# Substitutions in a minibinder against a ubiquitin-like domain-containing protein

The target is a ubiquitin-like domain-containing protein from Magnoliopsida, possibly a single domain of it.

Target sequence: MIEVVLNDRLGKKVRVKCNEDDTIGDLKKLVAAQTGTRADKIRIQKWYNIYKDHITLKDYEIHDGMGLELYYN

Starting binder sequence: SPSEEDLSDEERRLVERDKRTLAALVLALARRGGMSARAIAREVMRRLPRRYRTPAFLRLFERYARMVLVNLRH

All structures and outcomes here are computational predictions, and binding has not been measured.

## Lys19Leu + Val68Gln

In the starting binder, our first parent sequence, Lys19 in helix 2 rests against target Trp47 and Tyr48, while Val68 in helix 4 only grazes target Asn49. The double mutant is a poorer predicted binder and is set aside.

Leu19 keeps both aromatic contacts. Gln68 forms a hydrogen bond to target Asn49, while binder Asn71 loses its own. The two amides may compete, but the cost cannot be assigned to either substitution.

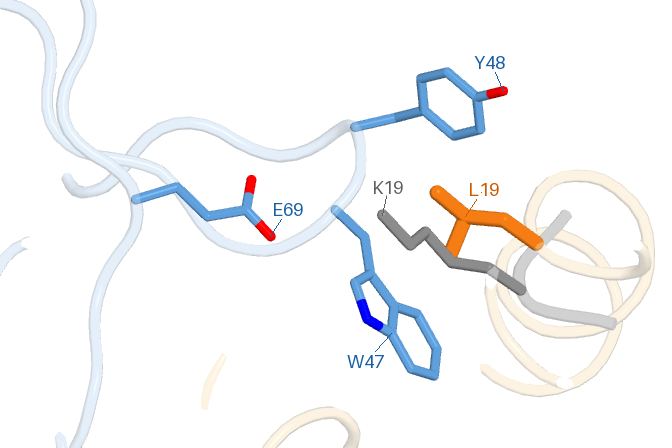
Lys19Leu, with the old side chain in gray, the new one in orange, and target Trp47, Tyr48 and Glu69 in blue. Here and below, any dashes link polar atoms that lie close in one sampled model; a bond that most other predictions lack is treated as absent in the text.

## Asn71Arg

Binder Asn71, late in helix 4, hydrogen-bonds to target Asn49, Tyr60 and the Ile50 backbone. It also lies against target Lys52 and Tyr60, and its own backbone bonds to Lys52. Arginine here is expected to reduce affinity greatly, so the parent sequence stays.

The mutant cannot be placed reliably on the target. A short amide both donates and accepts hydrogen bonds, a role that long, charged arginine probably cannot fill.

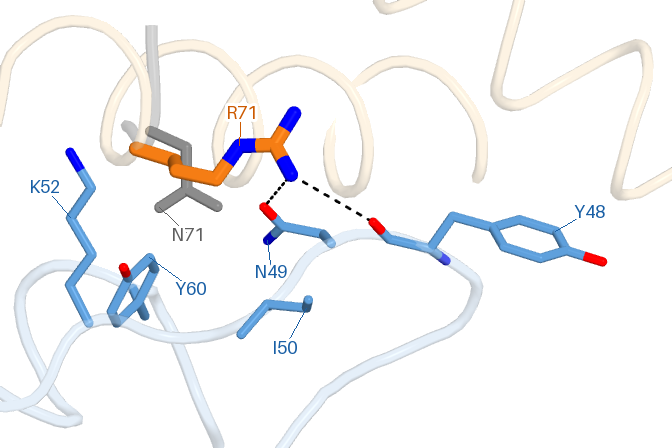
Asn71Arg, shown with target Tyr48, Asn49, Ile50, Lys52 and Tyr60.

## Phe61Tyr + Met67Leu

Both positions lie in binder helix 4, where Phe61 touches target Trp47 and Met67 spreads across target Lys46, Asn49, Ile50, Tyr51 and Tyr60. Predicted affinity is about the same, and the pair is not adopted.

Tyr61 has no persistent target contact, and Leu67 keeps all of methionine's partners except Ile50. Binder Ala23 now reaches target Trp47, which may offset the losses.

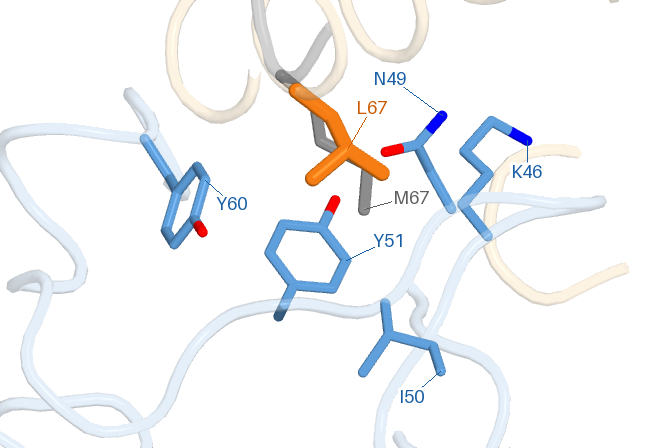
Met67Leu among target Lys46, Asn49, Ile50, Tyr51 and Tyr60.

## Asn71Leu + His74Ser

This mutant replaces the binder's hydrogen-bonding Asn71 and its terminal His74, which leans on target Ile55 and bonds through its backbone to target Lys52. It is a far poorer predicted binder and is dropped.

No trustworthy bound arrangement emerges. Leucine is close to asparagine in size, but its side chain cannot form hydrogen bonds. That is the likely problem, although Ser74 may contribute.

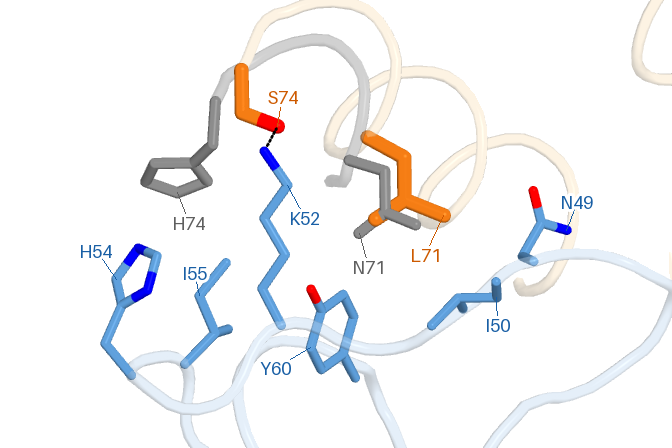
Asn71Leu + His74Ser, shown with target Asn49, Ile50, Lys52, His54, Ile55 and Tyr60.

## Val15Met + Tyr64Thr

Val15, in a binder loop, contacts target Trp47, and Tyr64 in helix 4 covers target Lys46, Trp47 and Asn49. The substitutions leave expected affinity essentially unchanged, and the parent sequence stands.

Both new residues touch Trp47, but the smaller Thr64 misses Lys46 and Asn49. Binder Ala23 moves from target Tyr48 to Trp47, and binder Asn71 loses its bond to Asn49. That particular bond therefore seems dispensable here.

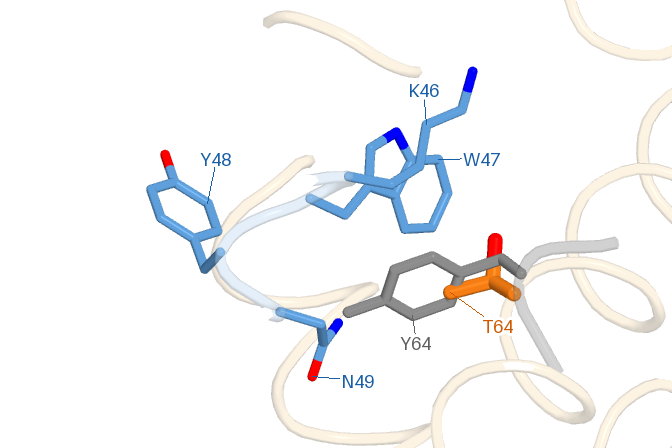
Tyr64Thr beside target Lys46, Trp47, Tyr48 and Asn49.

## Ser1Tyr + Tyr64Leu

The binder's first residue, Ser1, brushes target His63, while Tyr64 again lies over target Lys46, Trp47 and Asn49. This mutant is a comparable predicted binder and is not carried forward.

Tyr1 finds no lasting partner, and Leu64 touches only Trp47. Binder Ala23 and Asn71 respond as they do with Thr64. In this background, position 64 apparently does not need an aromatic ring.

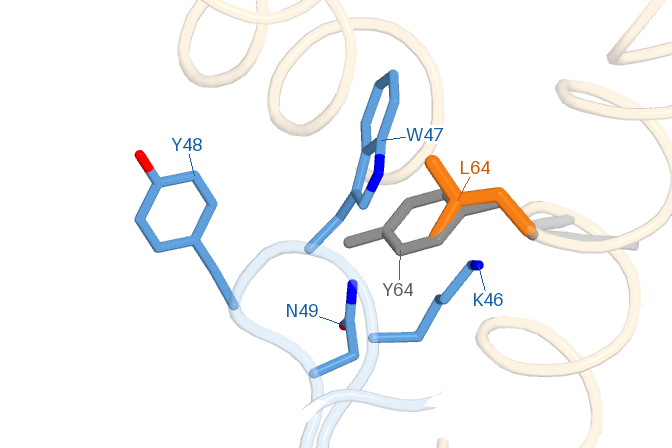
Tyr64Leu beside target Lys46, Trp47, Tyr48 and Asn49.

## Leu60Met + Met67Gln

In binder helix 4, Leu60 sits against target Trp47, and Met67 occupies the surface formed by target Lys46, Asn49, Ile50, Tyr51 and Tyr60. Together the substitutions are expected to enhance affinity, and this mutant becomes the parent sequence.

Met60 retains the Trp47 contact. Gln67 lies against target Tyr51 and Tyr60, hydrogen-bonding to the Tyr51 side chain and the Tyr60 backbone, while its own backbone bonds to Asn49. Binder Tyr64 gains a bond to the Asn49 backbone, and binder Val68 settles against that residue. Glutamine has roughly methionine's reach and plausibly satisfies polar groups that methionine only covers, though its effect is not separated from that of Met60.

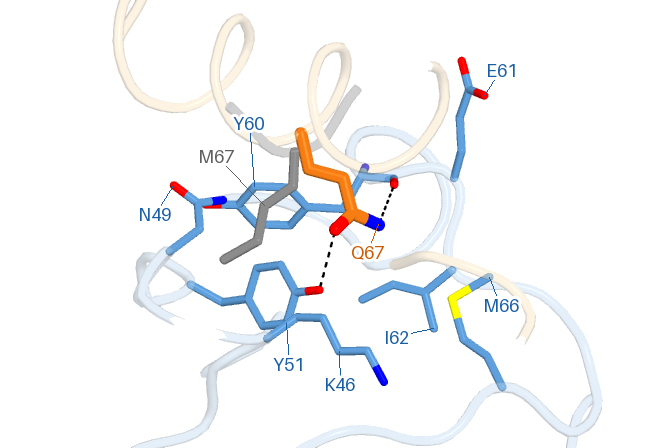
Met67Gln with nearby target residues, including Asn49, Tyr51 and Tyr60.

## Lys19Asp + Val70Tyr

Binder Lys19 now touches target Trp47, and Val70 in helix 4 nestles against target Ile55 and Tyr60. A large reduction in affinity is predicted, and neither substitution is kept.

The binder's placement is too uncertain to read contacts from. Aspartate lacks lysine's long aliphatic stem and reverses its charge, while tyrosine may be too bulky for valine's site. Either could be responsible.

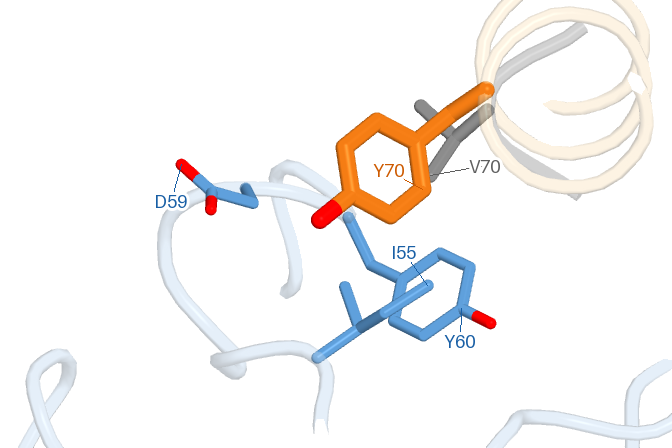
Val70Tyr, with the mutant laid onto the earlier design's pose beside target Ile55, Asp59 and Tyr60.

## Ser3Asp + Met45Ala

Neither Ser3, in the binder's N-terminal loop, nor Met45, in helix 3, makes consistent contact with the target. The mutant is a better predicted binder and takes over as the parent sequence.

Asp3 only skims target Lys46 and Met66, and Ala45 still has no stable partner. Binder Tyr64 gains a hydrogen bond to the target Tyr48 backbone, while binder Arg66 loses its packing against target Glu61. A negative charge near Lys46 might help, but the contacts do not clearly explain the gain.

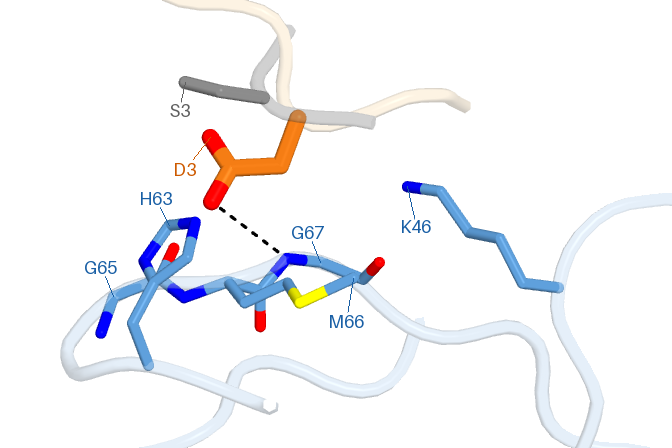
Ser3Asp near target Lys46, His63, Gly65, Met66 and Gly67.

## Pro2Ala + Asn71Gln

Pro2, in the binder's N-terminal loop, has no regular target partner, whereas Asn71 links target Asn49, Ile50, Lys52 and Tyr60. The pair is expected to reduce affinity sharply and is discarded.

Ala2 remains unengaged. Gln71 still bonds to Asn49 and Tyr60, but the backbone-mediated bonds with Ile50 and Lys52 disappear. Binder Tyr64, Gln67 and Val70 also lose contacts. The extra methylene probably pushes helix 4 out of position, suggesting that amide length matters, although Ala2 is not tested alone.

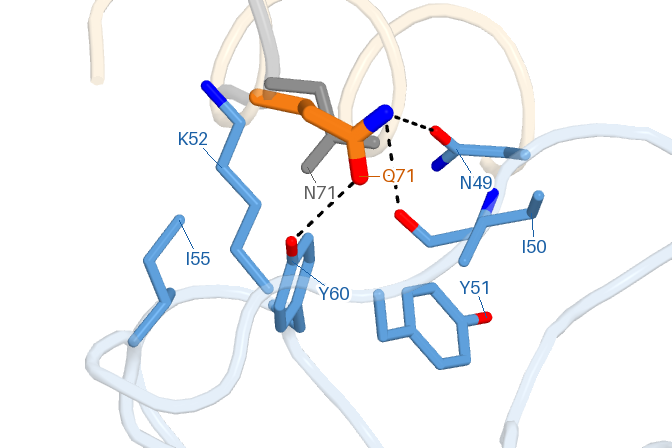
Asn71Gln among target Asn49, Ile50, Tyr51, Lys52, Ile55 and Tyr60.

## Gln67Arg

Binder Gln67 rests on target Tyr51 and Tyr60, with hydrogen bonds to Asn49, Tyr51 and the Tyr60 backbone. Arginine makes a poorer predicted binder, so glutamine stays.

Arg67 keeps the Asn49 and Tyr60 interactions and reaches target Met66 and the Glu61 backbone, but it abandons Tyr51. Binder Arg20 and Tyr64 also lose hydrogen bonds to target Tyr48. The longer side chain seems to overshoot Tyr51, and its new contacts apparently do not repay the losses.

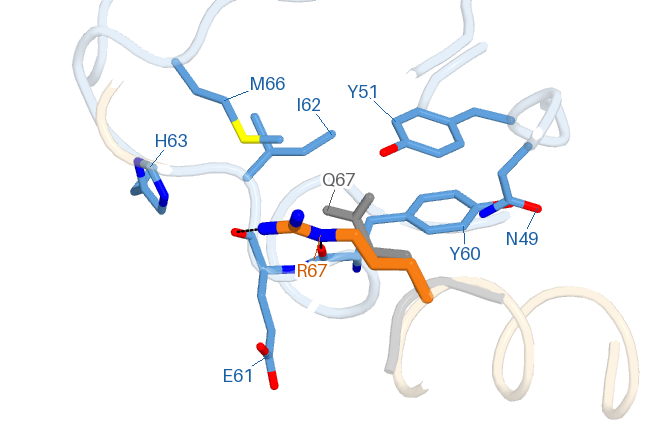
Gln67Arg with nearby target residues, including Asn49, Tyr51, Tyr60, Glu61 and Met66.

## Lys19Leu + Asn71Lys

In the current parent sequence, Lys19 touches target Trp47 and forms a salt bridge with target Glu69, and Asn71 holds its usual hydrogen bonds. Predicted affinity falls steeply, and the mutant is rejected.

Leu19 contacts target Trp47 and Tyr48 but cannot make the salt bridge. Lys71 keeps the bonds with target Ile50 and Lys52 and loses those to Asn49 and Tyr60, the reverse of Gln71. Binder Tyr64 and Gln67 lose bonds to Asn49 too. Leu19 may share the blame, but among the residues tried at 71, only asparagine appears to complete the network.

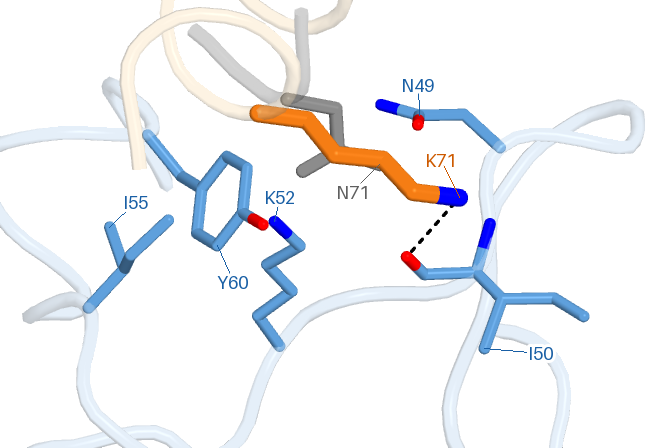
Asn71Lys among target Asn49, Ile50, Lys52, Ile55 and Tyr60.

## Pro2Asn

Here binder Pro2, which has no firm contact with the target, changes alone. Little difference in affinity is expected, and the parent sequence is retained.

Asn2 makes a glancing contact with target His63. Binder Arg66 regains its packing against target Glu61, while binder Arg20 loses its bond to target Tyr48. Position 2 probably contributes little, which points further toward Gln71 as the problem in Pro2Ala + Asn71Gln.

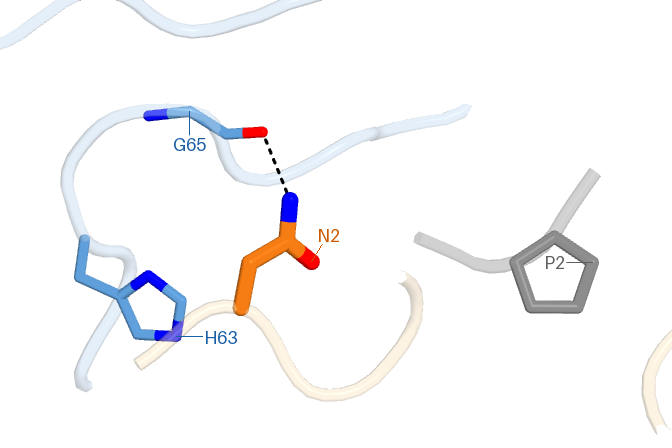
Pro2Asn near target His63 and Gly65, with the old binder laid onto the new pose.

## Ser1Met

Ser1, at the tip of the binder's N-terminal loop, now lacks any sustained target contact. Methionine here is expected to reduce affinity and is not adopted.

Met1 lies against target Lys46, and binder Arg66 against target Glu61. These gains do not explain the outcome, and they show that added contact need not improve a prediction.

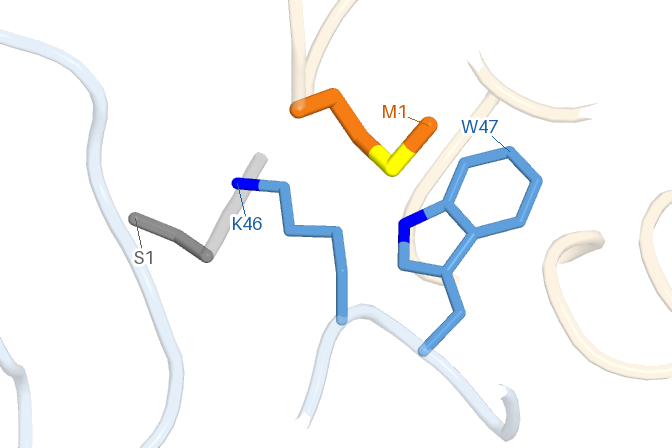
Ser1Met near target Lys46 and Trp47, with the old binder laid onto the new pose.

## Val70Lys

Binder Val70 presents a small, branched side chain to target Ile55 and Tyr60. The lysine mutant is a poorer predicted binder, so valine remains.

Lys70 keeps both contacts and extends to target Asp59, though without forming a salt bridge. A flexible, charged residue probably suits this hydrophobic patch less well than compact valine, a reading consistent with the Tyr70 mutant.

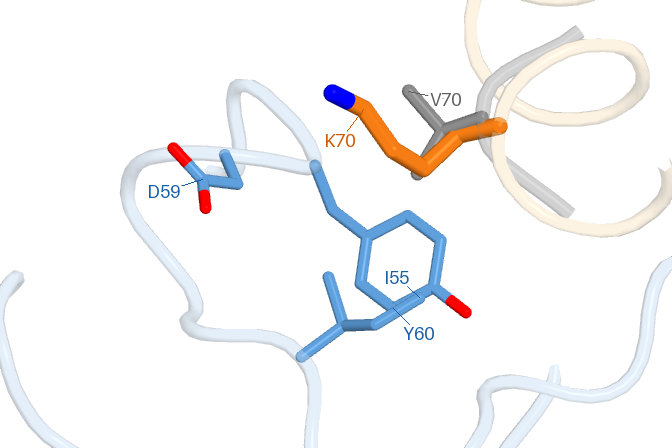
Val70Lys beside target Ile55, Asp59 and Tyr60.

## Val15Ser

Binder Val15, in the loop before helix 2, is among the side chains surrounding target Trp47. Serine is expected to enhance affinity, and the substitution is kept.

Ser15 has no stable target contact, and the binder shifts on the target. Binder Asp6 now touches target Val5, hydrogen-bonds to Asn7 and forms a salt bridge with Lys13, while binder Arg20 loses its bond to target Tyr48. The benefit is probably indirect: releasing the loop from Trp47 may let the N-terminal segment reach a new surface.

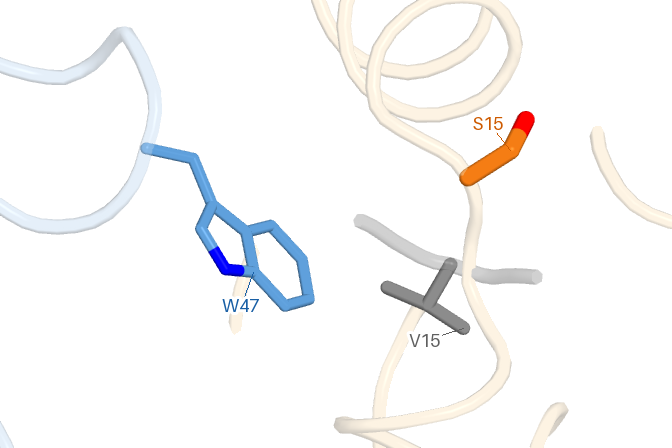
Val15Ser, shown with target Trp47.

## The design with Ser3Asp + Val15Ser + Met45Ala + Leu60Met + Met67Gln

This last mutant is the best overall. It is a far better predicted binder than the starting design, and its interface is modelled with confidence.

Final binder sequence: SPDEEDLSDEERRLSERDKRTLAALVLALARRGGMSARAIAREVARRLPRRYRTPAFLRMFERYARQVLVNLRH

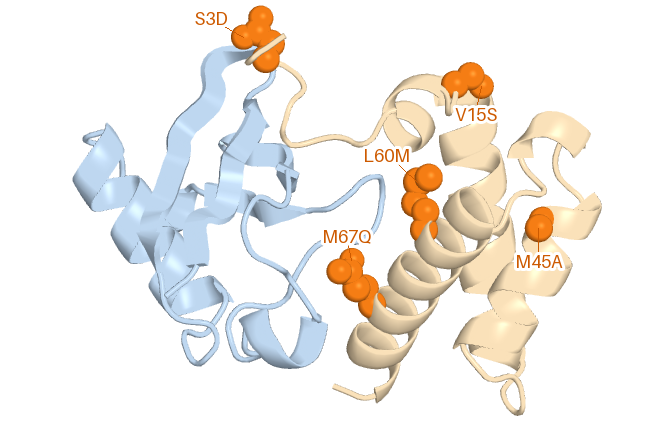
The whole final complex, with the target in pale blue, the binder in pale orange, and side chains that differ from the start as orange spheres.

## What this target wants from a binder

The predictions favor a helix carrying precisely sized polar side chains along target Tyr48 to Lys52 and Tyr60. Binder Asn71 is the clearest case, since every mutant with arginine, leucine, glutamine or lysine there fares far worse, although only arginine is tested alone. At binder position 67 they favor glutamine, which bonds to target Tyr51, over arginine. Binder Tyr64 adds bonds to the target backbone, though smaller residues are tolerated before those bonds appear.

Nonpolar contacts flank this network. The predictions favor compact, hydrophobic valine at binder position 70, against target Ile55 and Tyr60. Target Trp47 is surrounded by binder Leu14, Lys19, Leu22, Met60 and Tyr64, and its surroundings accept some variation. At the edges, the final model pairs complementary charges: binder Asp6, Glu11 and Arg66 with target Lys13, Lys46 and Glu61, respectively.

The predictions argue against replacing binder Asn71, putting lysine or possibly a bulky ring at 70, and placing methionine at 1. Keeping binder Lys19 also looks prudent, though it is only ever changed alongside another residue.